# Nanobody design against ribosomal protein bS6

Target, small ribosomal subunit protein bS6 from Bacteria candidate phyla: MSYELMLILKPLLPEDLKSKVLKKIENHLKNSKGKIDSQDVWGKRHLAYPIKKHDEGYYVVYQISIPSESATGFQHELKLMGDVLRYVLIRDENNKGINVGEHKQEKSRRL

Starting nanobody, numbered sequentially rather than by an antibody scheme: DVQLQASGGGSVQAGGSLRLSCVASQNISNFILLGWYRQVPGSQRERVALIYEGASLAAGSVEGRFTISRDNAKNSIYLQMNNLKPEDSAVYYCRAYNGTTYWGQGTQVTVSS

Predicted starting complex, target first:
């Protein structure tokens, strides 16, 4: 089942820690029999309101494939990660052929 | 069930501006995510701008030129597009997510040199 995973991470993670956090997420996904189809890094942005006392957040969007029965367990792993300020996992549903953007976006791959 | 009606597309010369509008059939103030996406025929859809967790974001390719906003009183989402370039030509789709994804029908933007 294809999903869009939107993440907000803590804003001031050193680059090596940021890479470790992203690798942990990717490992949780692999352990849930899932894979990453694409990654779209938006970077650090100001928040309209503080999240866990942070005025900024680091935004990353993934397209992922994961068995539907594994999605809840994967989300539980994300909730345990202290460097993840927010996430939302959105199921890609075909709506009359206009739901054309839930698939891969290769041009912005920078990990 | 939510219907989204996109409008405001058209033809402009490079350097011009357009404002896209997306009117929802019901209140969207509590929606988790609002966004604008674009697609050129034969290509995958590209994320252009999002409102998520109270932050308004634009993709790097359009940052500084495009601004997403909302007017909850009018159940509307906007995309202000400035300094338009030929590579911005696409069909633009609005999106709203509240646990279910809703898409607008698309509005064509064509930017000529």
């Amino acid at each position: 089942m294809s999903y869009e995973l939107m993440l907000i991470l803590k804003p001031l993670l050193p680059e090596d820690l940021k890479s470790k956090v992203l690798k942990k997420i990717e490992n949780h996904l692999k352990n849930s029999k899932g894979k990453i189809d694409s990654q779209d890094v938006w970077g650090k942005r100001h928040l309209a309101y503080p999240i866990k006392k942070h005025d900024e957040g680091y935004y990353v969007v993934y397209q992922i494939s994961i068995p539907s029965e594994s999605a809840t367990g994967f989300q539980h792993e994300l909730k345990l990660m202290g460097d993840v300020l927010r996430y939302v996992l959105i199921r890609d549903e075909n709506n009359k052929g206009i739901n054309v953007g839930e698939h891969k976006q290769e041009k912005s791959r920078r990990l | 069930d939510v219907q989204l009606q996109a409008s405001g597309g058209g033809s402009v010369q490079a350097g011009g501006s357009l404002r896209l509008s997306c009117v929802a059939s019901q209140n969207i103030s509590n929606f988790i995510l609002l966004g604008w996406y674009r697609q050129v025929p034969g290509s995958q859809r590209e994320r252009v701008a999002l409102i998520y967790e109270g932050a308004s974001l634009a993709a790097g390719s359009v940052e500084g030129r495009f601004t997403i906003s909302r007017d909850n009183a009018k159940n509307s989402i906007y995309l202000q597009m400035n300094n338009l370039k030929p590579e911005d030509s696409a069909v633009y789709y609005c999106r709203a997510y509240n646990g279910t994804t809703y898409w607008g029908q698309g509005t064509q933007v064509t930017v000529s040199s």

All structures and binding changes here were predicted by computation, and none was measured.

Mutant 1. The starting design received two CDR2 substitutions, tyrosine 52 to glycine and glycine 54 to asparagine. Tyr52 had lain against the target's Met6, Ile8, Tyr59 and Val88, hydrogen-bonding to the last two, while Gly54 had grazed Ala48. Predicted binding was weaker, and the starting design remained the current lead. In a shifted pose, Asn54 hydrogen-bonded to the backbone of the target's Ala48 and Tyr49, but this probably could not replace the ring's hydrophobic packing.

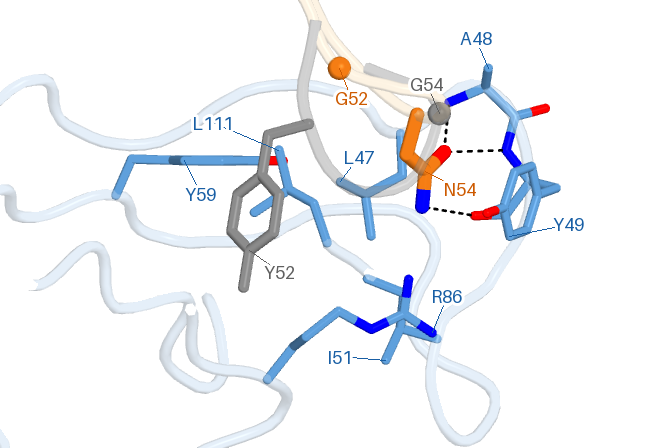
Tyrosine 52 to glycine and glycine 54 to asparagine near the target's Ala48, Tyr49 and Tyr59, with old side chains gray, new ones orange and target residues blue. In every panel, a dashed line is a polar contact in that particular model; the text follows the consensus of the predictions, so the two can differ.

Mutant 2. Tyrosine 52 to phenylalanine was paired with serine 56 to proline, a CDR2 position without lasting target contact. The mutant outperformed the starting design in silico and became the current lead. Phe52 kept the packing on the target's Met6, Ile8, Tyr59 and Val88 without either hydrogen bond, and Pro56 made no contact. A nonpolar ring may have suited this largely hydrophobic patch, or proline may have stiffened the loop.

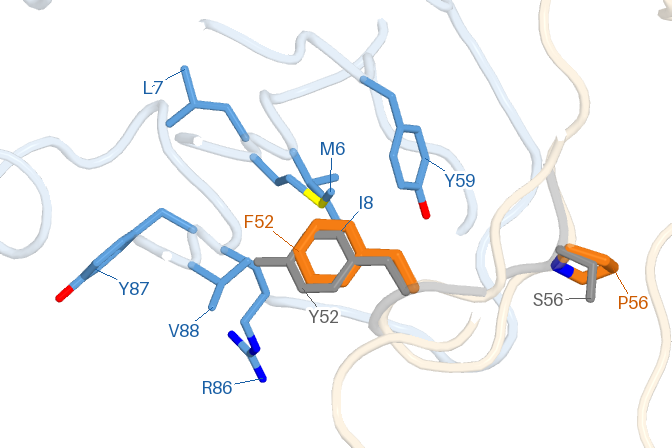
Tyrosine 52 to phenylalanine and serine 56 to proline, with the target's Met6, Ile8, Tyr59 and Val88.

Mutant 3. The substitutions were leucine 57 to serine in CDR2 and threonine 100 to leucine in CDR3. Leu57 had rested on the target's Trp42, Arg45 and Tyr59; Thr100 had no steady partner. This mutant ranked far worse than the current lead. Ser57 hydrogen-bonded to the target's Arg45 but no longer reached Tyr59, and the binder's Arg47 lost its salt bridge to Asp40. Since Leu100 stayed clear of the target, lost hydrophobic bulk at 57 was the likelier cause.

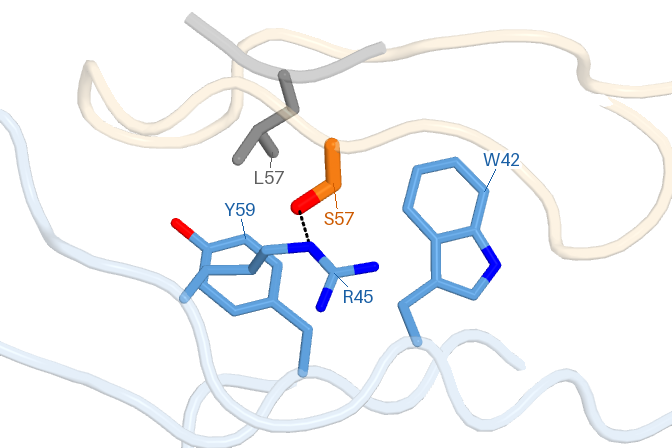
Leucine 57 to serine, with the target's Trp42, Arg45 and Tyr59.

Mutant 4. Leucine 50 to asparagine and alanine 59 to threonine altered two CDR2 residues that touched the target's Trp42. Predicted binding fell sharply. Asn50 met the target's Met6 instead, and Thr59 hydrogen-bonded to Asp40. Both had left Trp42, suggesting that polar contacts were a poor exchange for nonpolar cover of its indole ring.

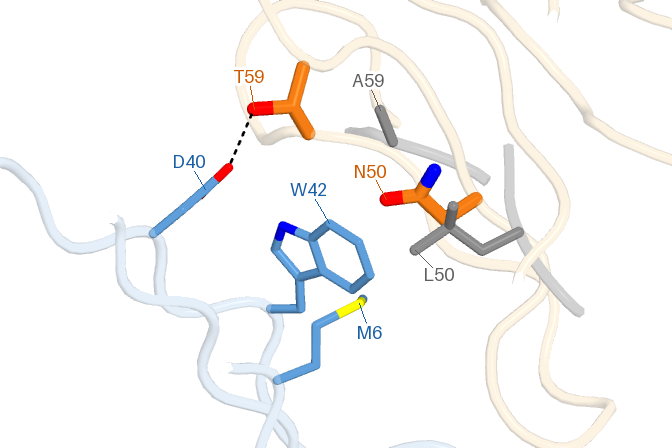
Leucine 50 to asparagine and alanine 59 to threonine, with the target's Met6, Asp40 and Trp42.

Mutant 5. Leucine 57 to phenylalanine came with alanine 58 to tyrosine, both in CDR2. Leu57 had spanned the target's Trp42, Arg45 and Tyr59, and the Ala58 backbone had hydrogen-bonded to that arginine. The pair underperformed in silico. Phe57 retained only Trp42, and Tyr58 had no stable contact. The larger rings perhaps kept the loop from seating closely.

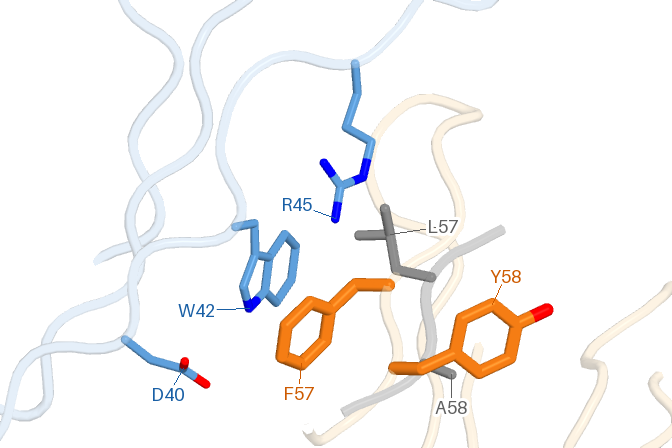
Leucine 57 to phenylalanine and alanine 58 to tyrosine near the target's Trp42 and Arg45, with the old binder laid onto the new pose.

Mutant 6. Alanine 55 to valine in CDR2 was combined with threonine 101 to aspartate in CDR3. Ala55 had only brushed the target's His46, Leu47, Ala48 and Tyr59, and Thr101 had brushed Ile90. Predicted binding was stronger, making this the current lead. Val55 packed against the target's Arg45, Leu47, Ala48 and Tyr59, plausibly filling space that alanine had left empty. Asp101 lightly touched Ile90 and Arg91 and may also have helped, as may a new hydrogen bond from the binder's Tyr37 to the target's Glu4.

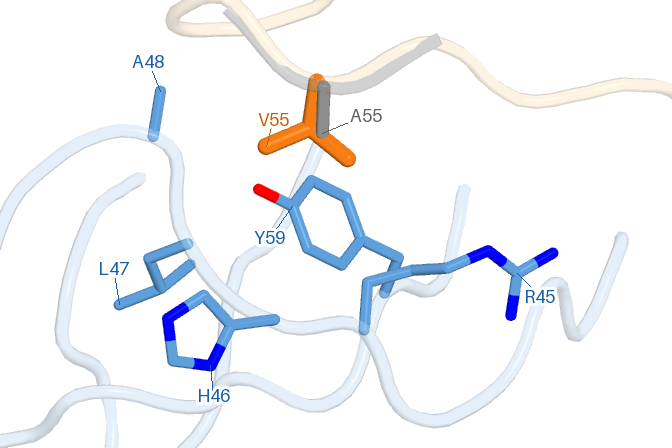
Alanine 55 to valine near the target's Arg45, Leu47, Ala48 and Tyr59, with the old binder laid onto the new pose.

Mutant 7. Valine 55 to alanine, at the residue nestled against the target's Leu47 and Ala48, accompanied glycine 99 to serine at a CDR3 position without steady contact. The mutant ranked worse. Ala55 merely skimmed the target's His46, Ala48 and Tyr59, and Ser99 found no partner. As Asp101 was still present, this pointed to valine's packing as a source of the preceding gain.

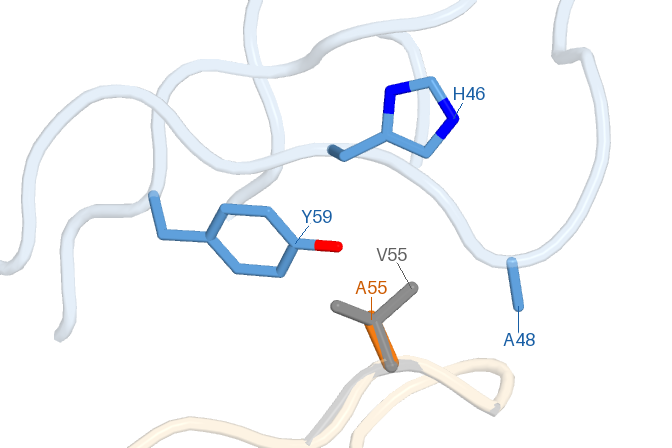
Valine 55 to alanine near the target's His46, Ala48 and Tyr59, with the old binder laid onto the new pose.

Mutant 8. The sole substitution was leucine 50 to tyrosine, at a contact with the target's Trp42. It underperformed by a wide margin in silico. Tyr50 touched both Trp42 and Met6, but the pose moved, separating the binder's Val55 from Ala48, Ala59 from Trp42 and Arg47 from Val61. The ring was probably too large for the space.

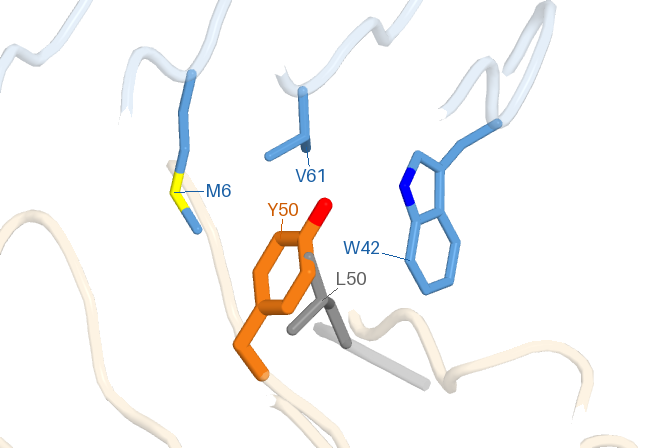
Leucine 50 to tyrosine, with the target's Met6, Trp42 and Val61.

Mutant 9. Glutamate 53 to isoleucine changed a CDR2 residue that had touched the target's Ile8, hydrogen-bonded to Tyr49 and formed a salt bridge with Arg86. Predicted binding was essentially unchanged, and mutant 6 stayed the current lead. Ile53 leaned on Tyr49 and Arg86 without polar bonds. Nonpolar packing apparently compensated, so the salt bridge seemed dispensable.

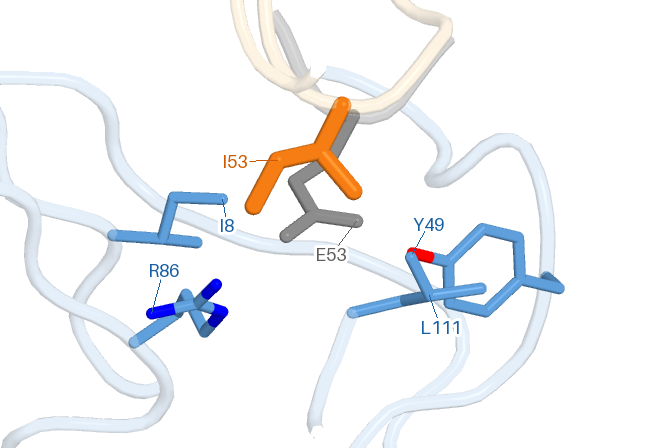
Glutamate 53 to isoleucine, with the target's Ile8, Tyr49 and Arg86.

Mutant 10. Phenylalanine 52 to methionine was tested with alanine 58 to valine. Phe52 had covered the target's Met6, Ile8, Tyr59 and Val88, while Ala58 had grazed Trp42. This mutant ranked worse. Met52 lost Val88, Val58 remained peripheral, and the binder's Ala59 came off Trp42 as the pose shifted. Methionine's flexibility or valine's branching could each have unsettled the loop.

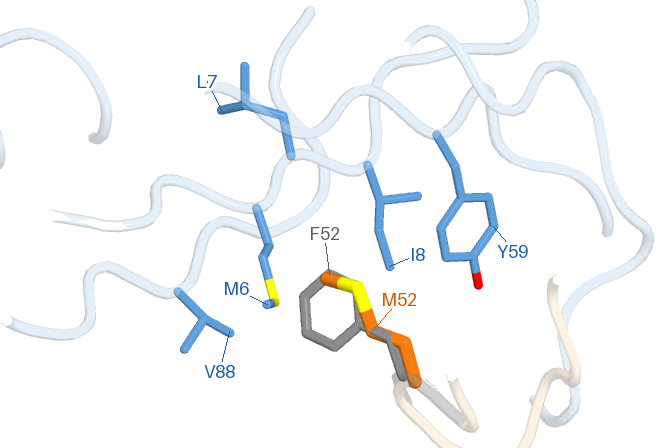
Phenylalanine 52 to methionine, with the target's Met6, Ile8, Tyr59 and Val88.

Mutant 11. Phenylalanine 52 to tyrosine, on the same hydrophobic patch, was joined by arginine 95 to tryptophan in CDR3. Arg95 had formed a salt bridge with the target's Glu4 and touched Ile90. Predicted binding was much weaker. Tyr52 kept the packing and added hydrogen bonds, whereas Trp95 held only Ile90, and the binder's Arg47 lost its bridge to Asp40. The missing charge pairs were a likely cause, although the tyrosine may have shared the blame.

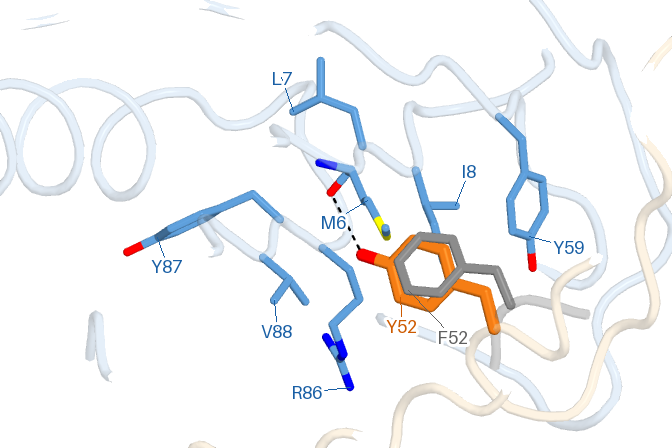
Phenylalanine 52 to tyrosine, with the target's Met6, Ile8, Tyr59 and Val88.

Mutant 12. Phenylalanine 52 to leucine was paired with asparagine 98 to tryptophan, a CDR3 position with no regular target contact. The mutant ranked about level with the current lead and was not carried forward. Leu52 kept the target's Met6 and Tyr59 but gave up Ile8 and Val88, and Trp98 made no contact. The pose held and the binder's Ile32 picked up Val88, which may explain how an aliphatic residue sufficed.

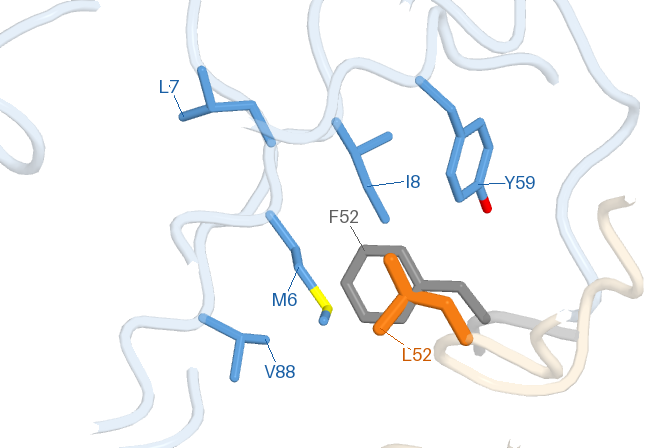
Phenylalanine 52 to leucine, with the target's Met6, Ile8, Tyr59 and Val88.

Mutant 13. Two CDR3 substitutions were made, tyrosine 97 to glutamate and aspartate 101 to asparagine. Tyr97 had lain across the target's Val88 and Ile90, with Asp101 at the fringe of Ile90 and Arg91. The mutant ranked much worse. Glu97 kept Ile90 and hydrogen-bonded to Ser108 but lost Val88, while Asn101 stayed at the fringe. A carboxylate probably suited this hydrophobic strand poorly, though losing the charge at 101 could also have mattered.

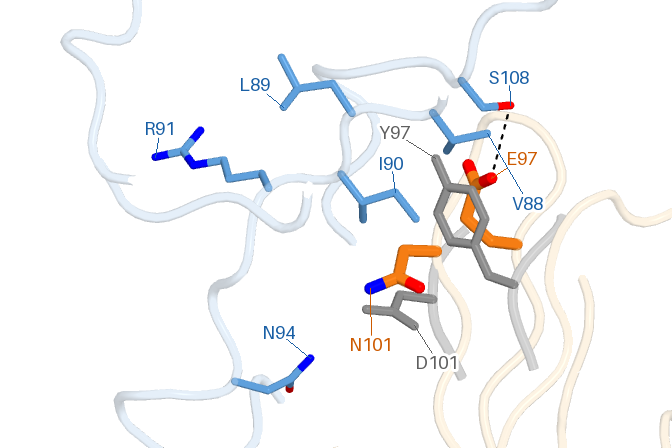
Tyrosine 97 to glutamate and aspartate 101 to asparagine, with the target's Val88, Ile90, Arg91 and Ser108.

Mutant 14. Leucine 50 to tryptophan was made alone, again at the contact with the target's Trp42. Predicted binding was far weaker. Trp50 reached Val61 as well as Trp42, but the binder's Val55 left Ala48 and Ala59 left Trp42. The same losses had followed tyrosine here, suggesting that bulk at 50 pried CDR2 away.

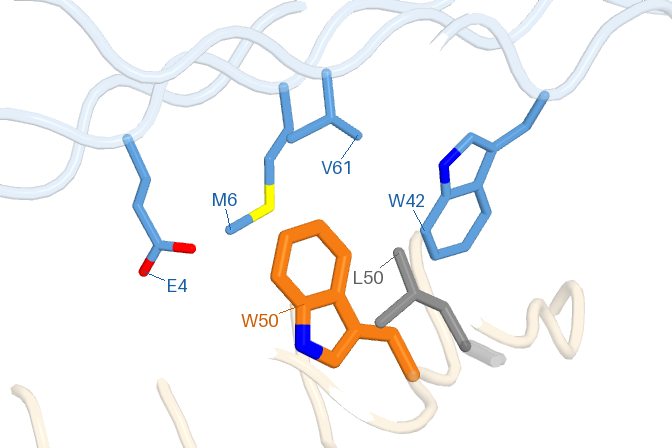
Leucine 50 to tryptophan, with the target's Met6, Trp42 and Val61.

Mutant 15. Valine 55 to isoleucine added one carbon to the side chain facing the target's Arg45, Leu47, Ala48 and Tyr59. The mutant heavily underperformed in silico. Ile55 kept all but Arg45, and in the altered pose the binder's Glu53 lost Ile8 and Tyr97 lost Val88, while other contacts formed. The site may have been too tight for isoleucine, but the contacts did not account for so large a drop.

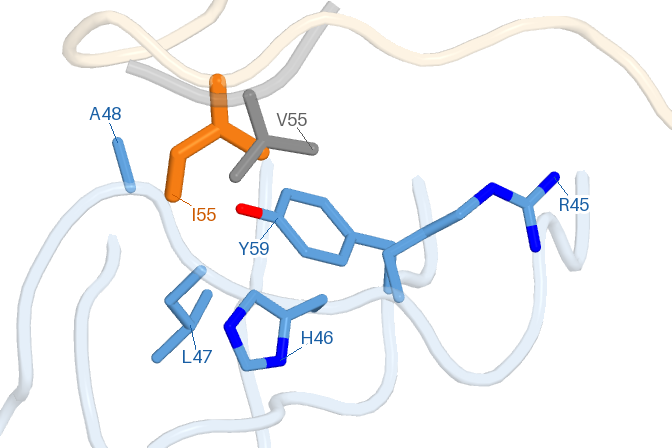
Valine 55 to isoleucine, with the target's Arg45, Leu47, Ala48 and Tyr59.

Mutant 16. Glutamate 53 to aspartate shortened the acid that had contacted the target's Ile8, Tyr49 and Arg86. It ranked better and became the current lead. Asp53 gave up Ile8 but kept the Tyr49 hydrogen bond and the Arg86 salt bridge. The binder's Ile32 gained contact with Val88, Arg47 with Trp42 and Phe52 with Leu7, so the shorter side chain may have let the surfaces settle closer.

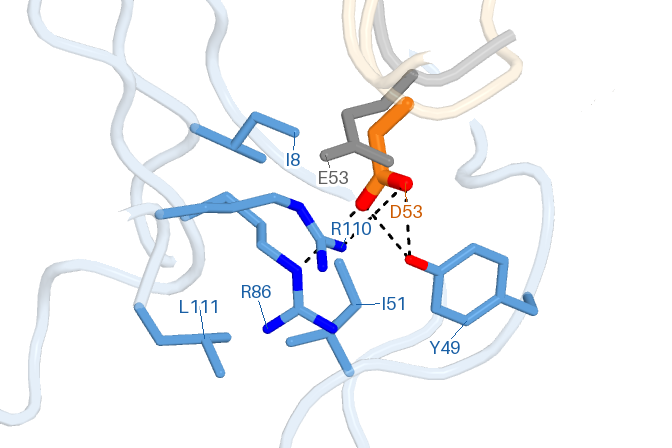
Glutamate 53 to aspartate, with the target's Ile8, Tyr49 and Arg86.

Mutant 17. Alanine 59 to phenylalanine enlarged a small residue resting on the target's Trp42. Predicted binding weakened. Phe59 spread over Asp40, Trp42 and Val61, but the binder's Arg47 and Leu50 both lost Trp42, and Val55 lost Ala48. The ring appeared to win its contacts by displacing its neighbors.

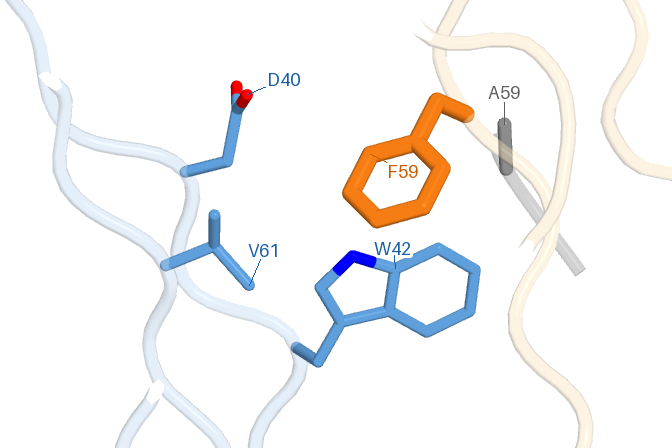
Alanine 59 to phenylalanine, with the target's Asp40, Trp42 and Val61.

The best design overall was mutant 16, which ranked far better than the start and had a confidently predicted interface. It carried tyrosine 52 to phenylalanine, glutamate 53 to aspartate, alanine 55 to valine, serine 56 to proline and threonine 101 to aspartate.

Final sequence: DVQLQASGGGSVQAGGSLRLSCVASQNISNFILLGWYRQVPGSQRERVALIFDGVPLAAGSVEGRFTISRDNAKNSIYLQMNNLKPEDSAVYYCRAYNGTDYWGQGTQVTVSS

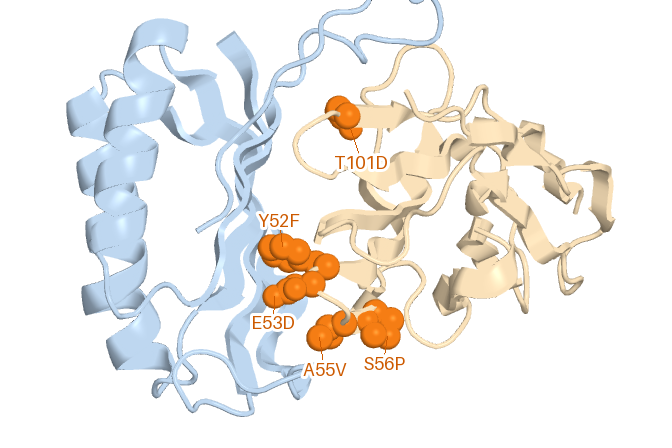
The whole final complex, with the target pale blue, the binder pale orange and side chains that differ from the start as orange spheres.

Against bS6, the predictions favored closely sized nonpolar side chains in CDR2. Around the target's Trp42, these were the binder's Leu50, Leu57 and Ala59. Valine fitted best at 55, against the target's Leu47, Ala48 and Tyr59. Phenylalanine at 52 covered the target's Met6, Ile8, Tyr59 and Val88, with leucine tolerated in one paired mutant. In CDR3, Tyr97 covered the target's Val88 and Ile90.

Charged residues bordered this packing. The predictions favored a short acid at binder position 53, facing the target's Tyr49 and Arg86. They also supported keeping the binder's Arg95 opposite Glu4, and its framework Arg47, never itself substituted, opposite Glu4 and Asp40.

The predictions disfavored aromatic bulk at binder positions 50 and 59 and isoleucine at 55. With less certainty, because the substitutions came in pairs, they disfavored polar residues at 50, 57 and 59, phenylalanine at 57, glycine or methionine at 52, tryptophan at 95 and an acid at 97. Extra contacts at one position generally did not pay when they cost neighboring residues theirs.